# Nanobody variants against a Bacillota Rho guanine nucleotide exchange factor

The target is a Rho guanine nucleotide exchange factor from Bacillota.

Target sequence: MKRNVWLTVHGEQQYEGMSADSSDLRVRGTMEETRDGYLLRYEETDGDGKVTTATRLALAPDCIILTRTGEVTSEMVFAEGKEHTSFYAVPYGTLTVAVKAESVKWKLDEDGGMLALRYAITIGGQRGKCALRIRVRTEE

Starting nanobody, numbered sequentially along the chain: QLQLVESGGGLVQAGGSLRLSCTASGSTLSMGWFRQGPGKEREFVAVIIVGSGSIYYVDSVKGRFTISRDNAKNTLYLQMNSLKSEDTAVYYCAAIPNNFLFRYYWGKGTRVTVSS

Backbone model:
């Protein structure tokens, strides 16, 4: 059953040679139970209400797959201790993205919950360390 | 939220030069320039990958345009030399911030008009 949820997304990142930074997003989306876990979806819009990016998070016991489509297209696979290489499509070509998850944890039920990731990333030759936390709460 | 502010556009005669700037409000993984001429689609011009320093240009501007960046100021520059009438366009700064969103952010644009 698909449920409407609020997602509070907090990201922290530290790229080599750059200042540490953080980012926050609060957005409406959906949560759907799957055979092995949960599927989260949300969309981001521009100032005119046009959808610019759609994000999908597939949560399974041992991994999280993050997929984005729209102005950018990417897939990132987070499985503890594994390096996964993929491509990040941009208007001038593609960038190589490699992630190595250090911690992949989530706990959700029909009322929501939380997921947390810590990972190393290389994108376009730039190396960094990131943490992502998402709190999910049903609107009901 | 990443903000991009362009400046430096204007009117210039063919063969002349202009320098565009774009200041980003935060850290970026890449910064670049796109342009949209009258009645045309927005097209890629030039990009710098901030960490590696790799630079890419569209073929039509190679040898005439130079992209550079002041890392301390988060400011991107486009030096445009030997301008031609076909370079007339609104020039947009674009960036991918260094956060988990990995989405493209756009400036409002600065207009460049090259007169014959």
């Amino acid at each position: 059953m698909k449920r409407n949820v609020w997602l509070t997304v907090h990201g922290e990142q530290q790229y080599e040679g750059m200042s540490a930074d953080s980012s926050d997003l609060r957005v409406r989306g959906t949560m759907e139970e799957t055979r092995d876990g949960y599927l989260l979806r949300y969309e981001e819009t521009d100032g005119d209400g046009k959808v610019t990016t759609a994000t999908r998070l597939a949560l399974a016991p041992d991994c999280i797959i993050l997929t984005r489509t729209g102005e950018v297209t990417s897939e990132m696979v987070f499985a503890e201790g594994k390096e996964h290489t993929s491509f990040y499509a941009v208007p001038y070509g593609t960038l190589t993205v490699a992630v190595k998850a250090e911690s992949v944890k989530w706990k959700l039920d029909e009322d929501g919950g939380m997921l947390a990731l810590r990972y190393a990333i290389t994108i376009g030759g730039q190396r960094g360390k990131c943490a992502l936390r998402i709190r999910v709460r049903t609107e009901e | 939220q990443l903000q991009l502010v362009e400046s430096g556009g204007g009117l210039v005669q063919a063969g002349g030069s202009l320098r565009l700037s774009c200041t980003a409000s935060g850290s970026t993984l890449s910064m670049g320039w796109f342009r949209q001429g009258p009645g045309k689609e927005r097209e890629f011009v030039a990009v710098i990958i901030v960490g590696s320093g790799s630079i890419y240009y569209v073929d039509s501007v190679k040898g005439r345009f130079t992209i550079s960046r002041d890392n301390a100021k988060n400011t991107l520059y486009l030096q445009m030399n030997s301008l031609k009438s076909e370079d007339t366009a609104v020039y947009y700064c674009a960036a991918i911030p260094n956060n988990f969103l990995f989405r493209y952010y756009w400036g409002k644009g600065t207009r460049v008009t090259v007169s014959s």

Every structure and outcome here comes from a prediction model, and none has been measured.

## N98→Y

Binder N98, in the CDR3 loop, lies against target Y15. Swapping it for tyrosine is predicted to stabilize the complex. Y98 keeps that contact, adds a backbone hydrogen bond to Y15, and reaches target M18 and Q126, so the larger side chain probably covers surface that asparagine leaves exposed. This mutant becomes the parent sequence.

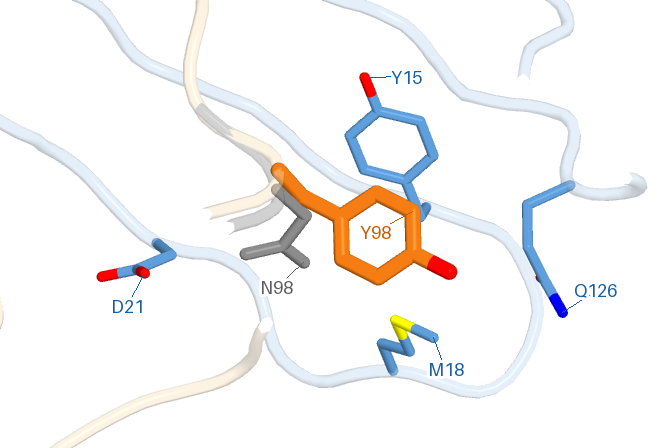
N98→Y, with the old side chain in gray, the new one in orange, and target Y15, M18, D21 and Q126 in blue. Dashes in these pictures mark polar contacts in a single prediction; the text goes by what most predictions agree on, which may be fewer bonds.

## L101→I

In CDR3, binder L101 touches target L25 and hydrogen-bonds through its backbone to target R68. The isoleucine mutant is predicted to bind about as well as the parent sequence and is not kept. I101 still meets L25, although the R68 bond goes and binder F100 leaves target G11. Side-chain shape seems to matter little in this arrangement of the loop.

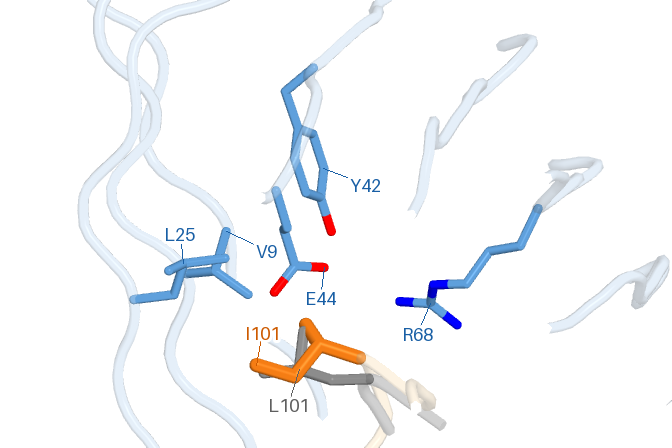
L101→I beside target V9, L25, Y42, E44 and R68.

## S30→T/F102→N

Binder S30, in CDR1, hydrogen-bonds to target Y92. Binder F102, in CDR3, sits among target M76, Y88, I121 and I123, with a backbone hydrogen bond to Y88. Together the swaps leave predicted stability essentially unchanged, and neither is carried forward.

T30 touches Y92 without the hydrogen bond, and N102 retains only the Y88 interactions. Nearby, binder N99 gains target Q13, binder F100 trades target V9 and G11 for L66, and binder W106 loses a hydrogen bond to target E71. Gains and losses may cancel, but the effects of the two swaps cannot be separated.

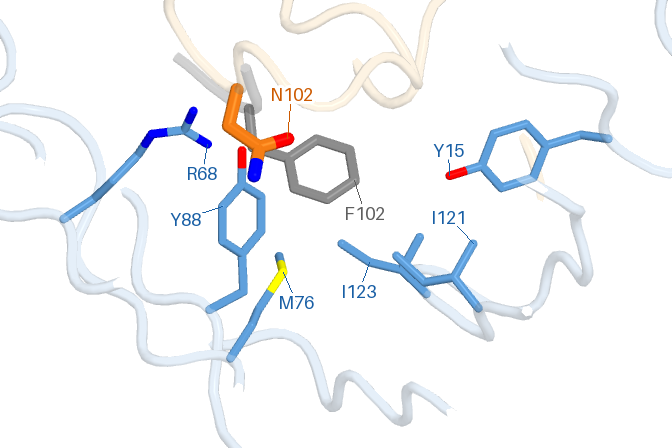
F102→N with target Y15, R68, M76, Y88, I121 and I123.

## F102→S

Here binder F102 alone changes, removing the ring that rests on target M76, Y88, I121 and I123. The mutant is predicted to bind far better and becomes the parent sequence.

S102 takes different partners, hydrogen-bonding to target E44, bonding through its backbone to target T53, and touching target R68. Binder L101 gives up R68 and takes over the backbone bond to Y88, which binder L29 now also touches. Binder R103 loses its salt bridge to E44. The likely explanation is a reseating of the loop, with serine in a polar site and leucine on the hydrophobic patch.

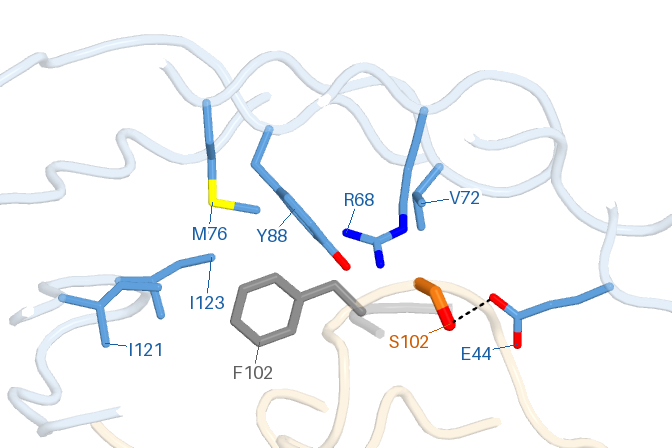
F102→S among target E44, R68, V72, M76, Y88, I121 and I123.

## L29→Y/Y98→G

Binder L29, in CDR1, nestles against target Y88, L95 and I123, while binder Y98 covers target Y15, M18 and Q126. This pair of swaps is predicted to destabilize the complex greatly, so the parent sequence stands.

Y29 keeps L95 and I123 and hydrogen-bonds to the I123 backbone, but loses Y88. G98 only grazes target Q13 and Y15. The nanobody shifts, separating binder I49 from target L95 and G124 and breaking the backbone bond between binder S52 and G124. Crowding at 29, lost surface at 98 and the flexibility of glycine could all contribute.

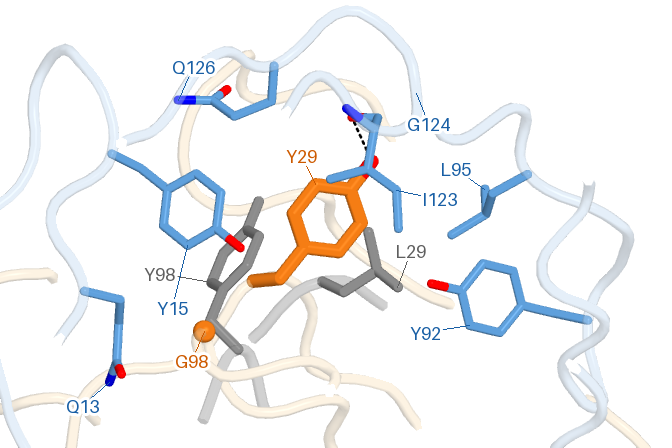
L29→Y/Y98→G with target Q13, Y15, Y92, L95, I123, G124 and Q126.

## I49→P/Y104→A

Binder I49, in CDR2, contacts target Y92, L95 and G124. Binder Y104, late in CDR3, lies against target E71 and P91 and makes a backbone hydrogen bond to E71. Predicted binding is far worse with both swaps, and they are dropped.

The model cannot place this mutant reliably, so its contacts are unknown. Proline may distort the CDR2 backbone, and alanine removes a broad aromatic surface; either or both could be responsible.

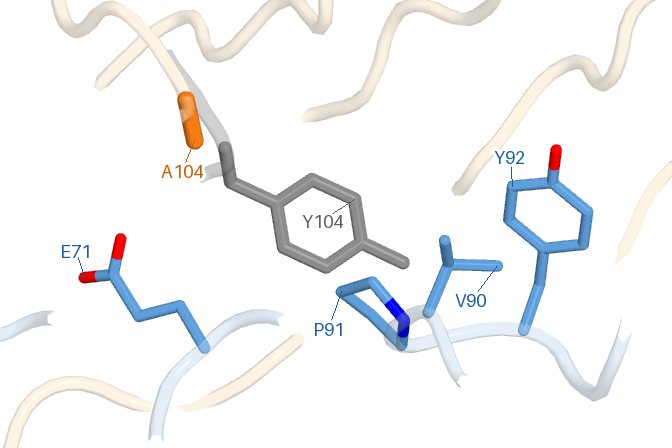
Y104→A near target E71, V90, P91 and Y92.

## S30→D/F100→N

Binder S30 hydrogen-bonds to target Y92. Binder F100, in CDR3, spreads over target V9, G11, S23, D24, L25 and L132, and its backbone bonds to target R68. The double swap is predicted to stabilize the complex, and both changes enter the parent sequence.

D30 keeps the hydrogen bond and also rests against Y92, while N100 merely brushes target E44. Binder I96 gains target Y88, and binder N99 exchanges a hydrogen bond to S23 for one to target D21. A carboxylate is a good acceptor for a tyrosine hydroxyl, and losing the phenyl ring may let CDR3 settle differently, but neither swap can be credited alone.

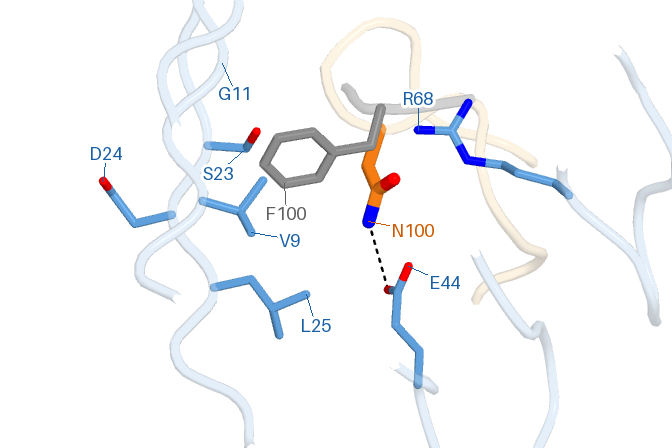
F100→N with target V9, G11, S23, D24, L25, E44 and R68.

## D30→L

Binder D30 both touches target Y92 and hydrogen-bonds to it. With leucine there, the nanobody is predicted to bind worse, so aspartate stays. L30 still meets Y92 but cannot form the bond, and binder F34 loses target P91. The polar interaction probably helps, although S30→T lacks it at no net cost when paired with F102→N.

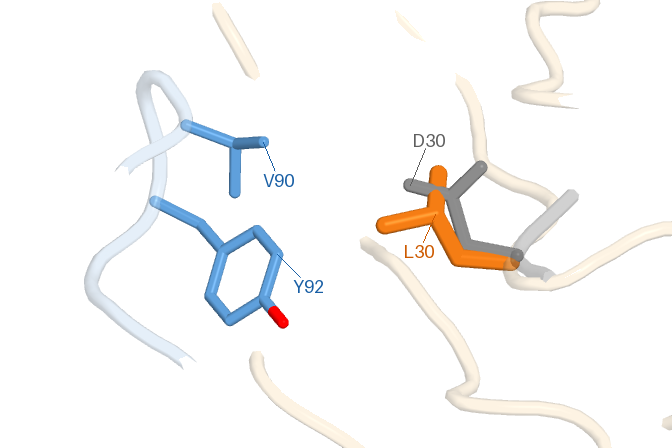
D30→L next to target V90 and Y92.

## S102→M

Binder S102 hydrogen-bonds to target E44, bonds through its backbone to target T53, and touches target R68. Methionine is predicted to destabilize the complex and is not retained. M102 preserves the T53 and R68 interactions, and binder W106 gains contact with target E71, but the E44 bond is gone. A long nonpolar side chain appears poorly suited to this charged site.

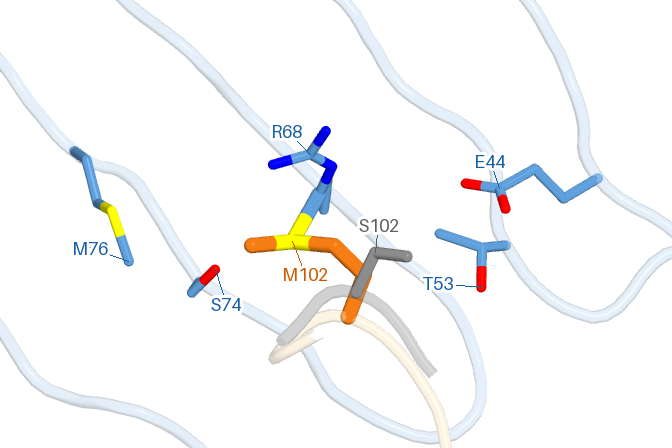
S102→M among target E44, T53, R68, S74 and M76.

## Y98→L

The ring of binder Y98 lies across target Y15, M18 and Q126. Leucine makes no appreciable difference to predicted binding, and the parent sequence keeps tyrosine. L98 reaches the same residues, while binder N99 adds a backbone hydrogen bond to target Q13. This suggests that the position needs nonpolar bulk more than an aromatic ring.

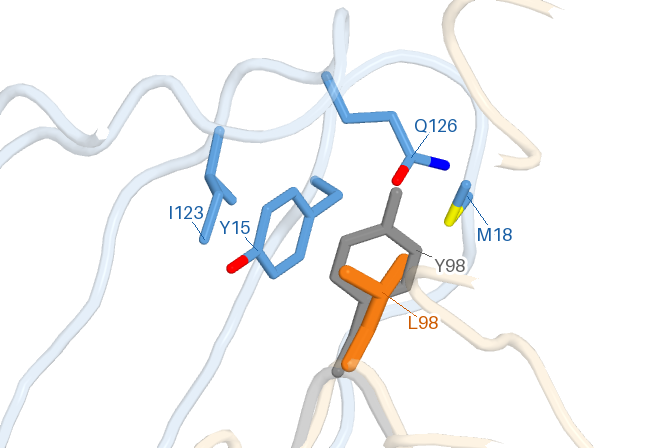
Y98→L against target Y15, M18, I123 and Q126.

## Y98→L/S102→N

Binder Y98 contacts target Y15, M18 and Q126, and binder S102 engages target E44, T53 and R68. With both swapped, the complex is predicted to be about as stable as before, and the parent sequence is unchanged.

L98 holds Y15 and M18 but not Q126. N102 keeps the partners of serine and adds hydrogen bonds to target Y42, T55 and R68. Since Y98→L is neutral alone, asparagine looks like a fair substitute for serine. Its extra bonds bring no evident gain, perhaps because they replace bonds to water.

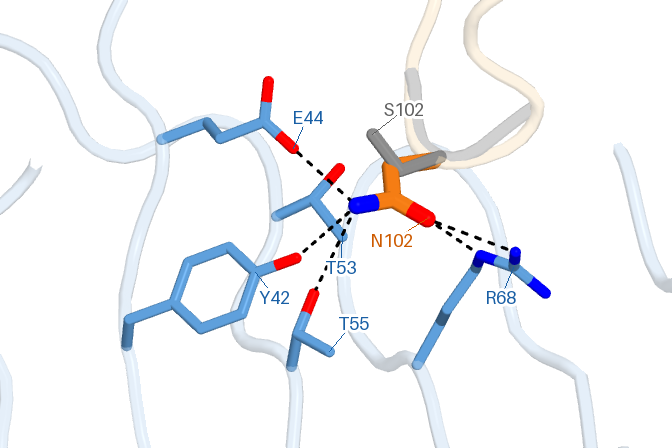
S102→N with target Y42, E44, T53, T55 and R68.

## D30→Y

Binder D30 sits against target Y92 and shares a hydrogen bond with it. The tyrosine mutant is predicted to bind far worse and is set aside. Y30 leaves Y92 to touch target V90 and hydrogen-bond to the backbone of target P91. Binder I49 loses target G124, and binder I96 loses target Y88. The ring is probably too large for the original site and disturbs neighboring contacts.

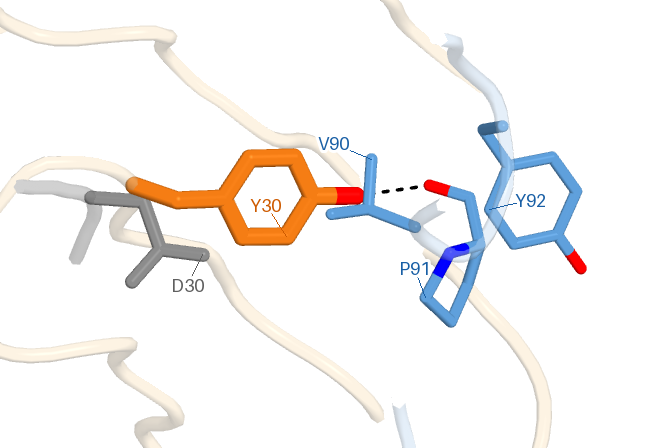
D30→Y beside target V90, P91 and Y92.

## L101→V

Binder L101 now rests on target Y88 and I123, with a backbone hydrogen bond to Y88. Shortening it to valine is predicted to destabilize the complex severely, so leucine remains.

V101 keeps its Y88 interactions but falls short of I123. Binder L29 loses target Y88 and L95, and binder I96 loses Y88, while I96 and binder Y104 pick up target V72. Leucine seems to hold a hydrophobic cluster together. The neutral L101→I swap belongs to an earlier loop arrangement, in which this residue faces target L25.

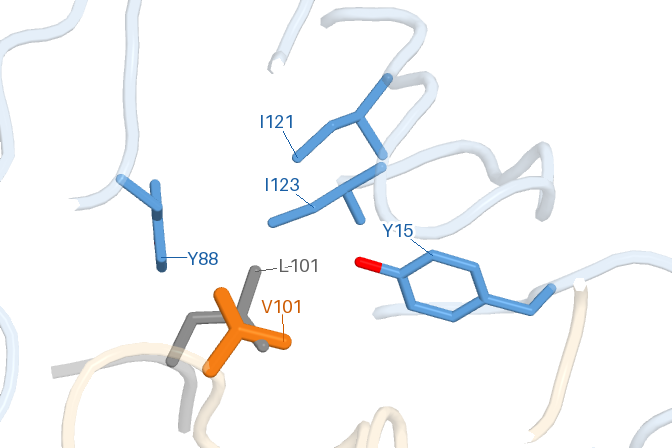
L101→V with target Y15, Y88, I121 and I123.

## Y56→M

Binder Y56, just past CDR2, is among the side chains surrounding target Y92. Predicted binding is worse with methionine, and the swap is not kept. M56 still touches Y92, so the contacts do not explain the loss. A rigid ring may simply fit better than a flexible chain.

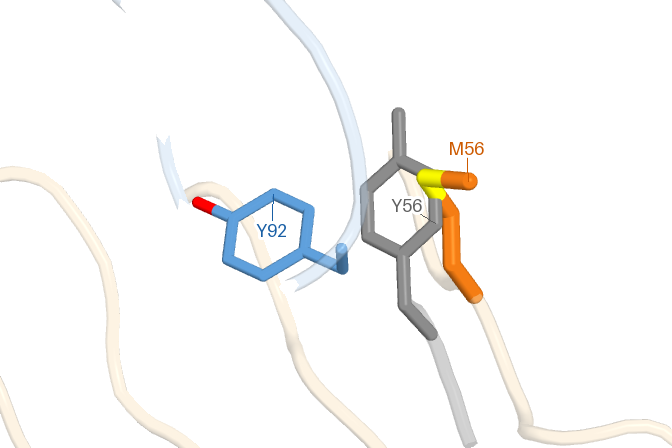
Y56→M alongside target Y92.

## S52→N/I96→P

Binder S52, in CDR2, forms a backbone-to-backbone hydrogen bond with target G124. Binder I96, early in CDR3, leans on target Y88. The combination is predicted to destabilize the complex greatly and is not carried forward.

N52 only skims target G124 and G125, and P96 scarcely reaches Y88. Binder Y104 moves its packing from target E71 to V72 and V90. Proline may reshape the base of CDR3, but the lost G124 bond could matter as well.

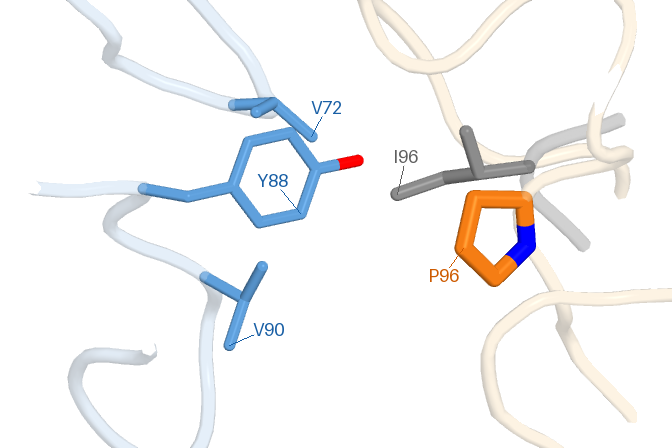
I96→P near target V72, Y88 and V90.

## Y98→S

Binder Y98 spans target Y15, M18 and Q126. The serine mutant is predicted to bind worse, and tyrosine stays. S98 touches only Y15, like the starting asparagine, which supports the inference that a larger side chain reaching M18 is useful.

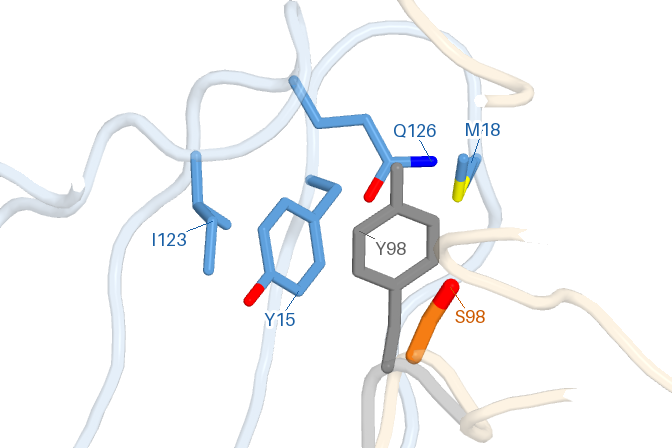
Y98→S with target Y15, M18, I123 and Q126.

## S30→D/N98→Y/F100→N/F102→S

The best design overall carries these four swaps. It is predicted to bind far better than the starting nanobody, and its interface is modelled with confidence.

Final sequence: QLQLVESGGGLVQAGGSLRLSCTASGSTLDMGWFRQGPGKEREFVAVIIVGSGSIYYVDSVKGRFTISRDNAKNTLYLQMNSLKSEDTAVYYCAAIPYNNLSRYYWGKGTRVTVSS

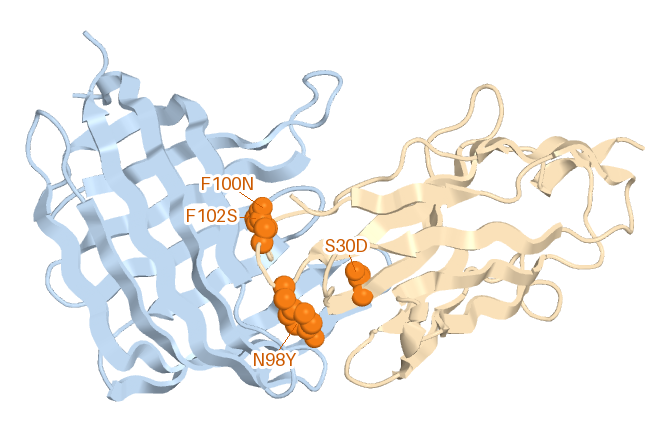
The whole final complex, with the target pale blue, the binder pale orange, and side chains that differ from the start as orange spheres.

## What this target wants from a binder

The predictions favor a hydrophobic center, with binder L29, I49, I96 and L101 covering target Y88, L95 and I123. Target Y92 is surrounded by binder D30, F44, V47, I49 and Y56, while binder F34 and Y104 meet target P91. They favor a small hydrogen-bonding residue at binder position 30, tyrosine over methionine at 56, and leucine over valine at 101.

Along CDR3, predicted binding is best with tyrosine or leucine at 98, reaching target Y15 and M18, and with serine or asparagine at 102, bonding to target E44. Binder position 100 needs no aromatic ring, at least alongside D30. Backbone hydrogen bonds from binder S52, L101, S102 and Y104 to target G124, Y88, T53 and E71, respectively, look worth preserving.

The predictions disfavor leucine or tyrosine at binder position 30, small side chains at 98, and large nonpolar ones at 102. L29→Y/Y98→G, I49→P/Y104→A and S52→N/I96→P are also best avoided, although the share of each swap in those predicted losses is unknown.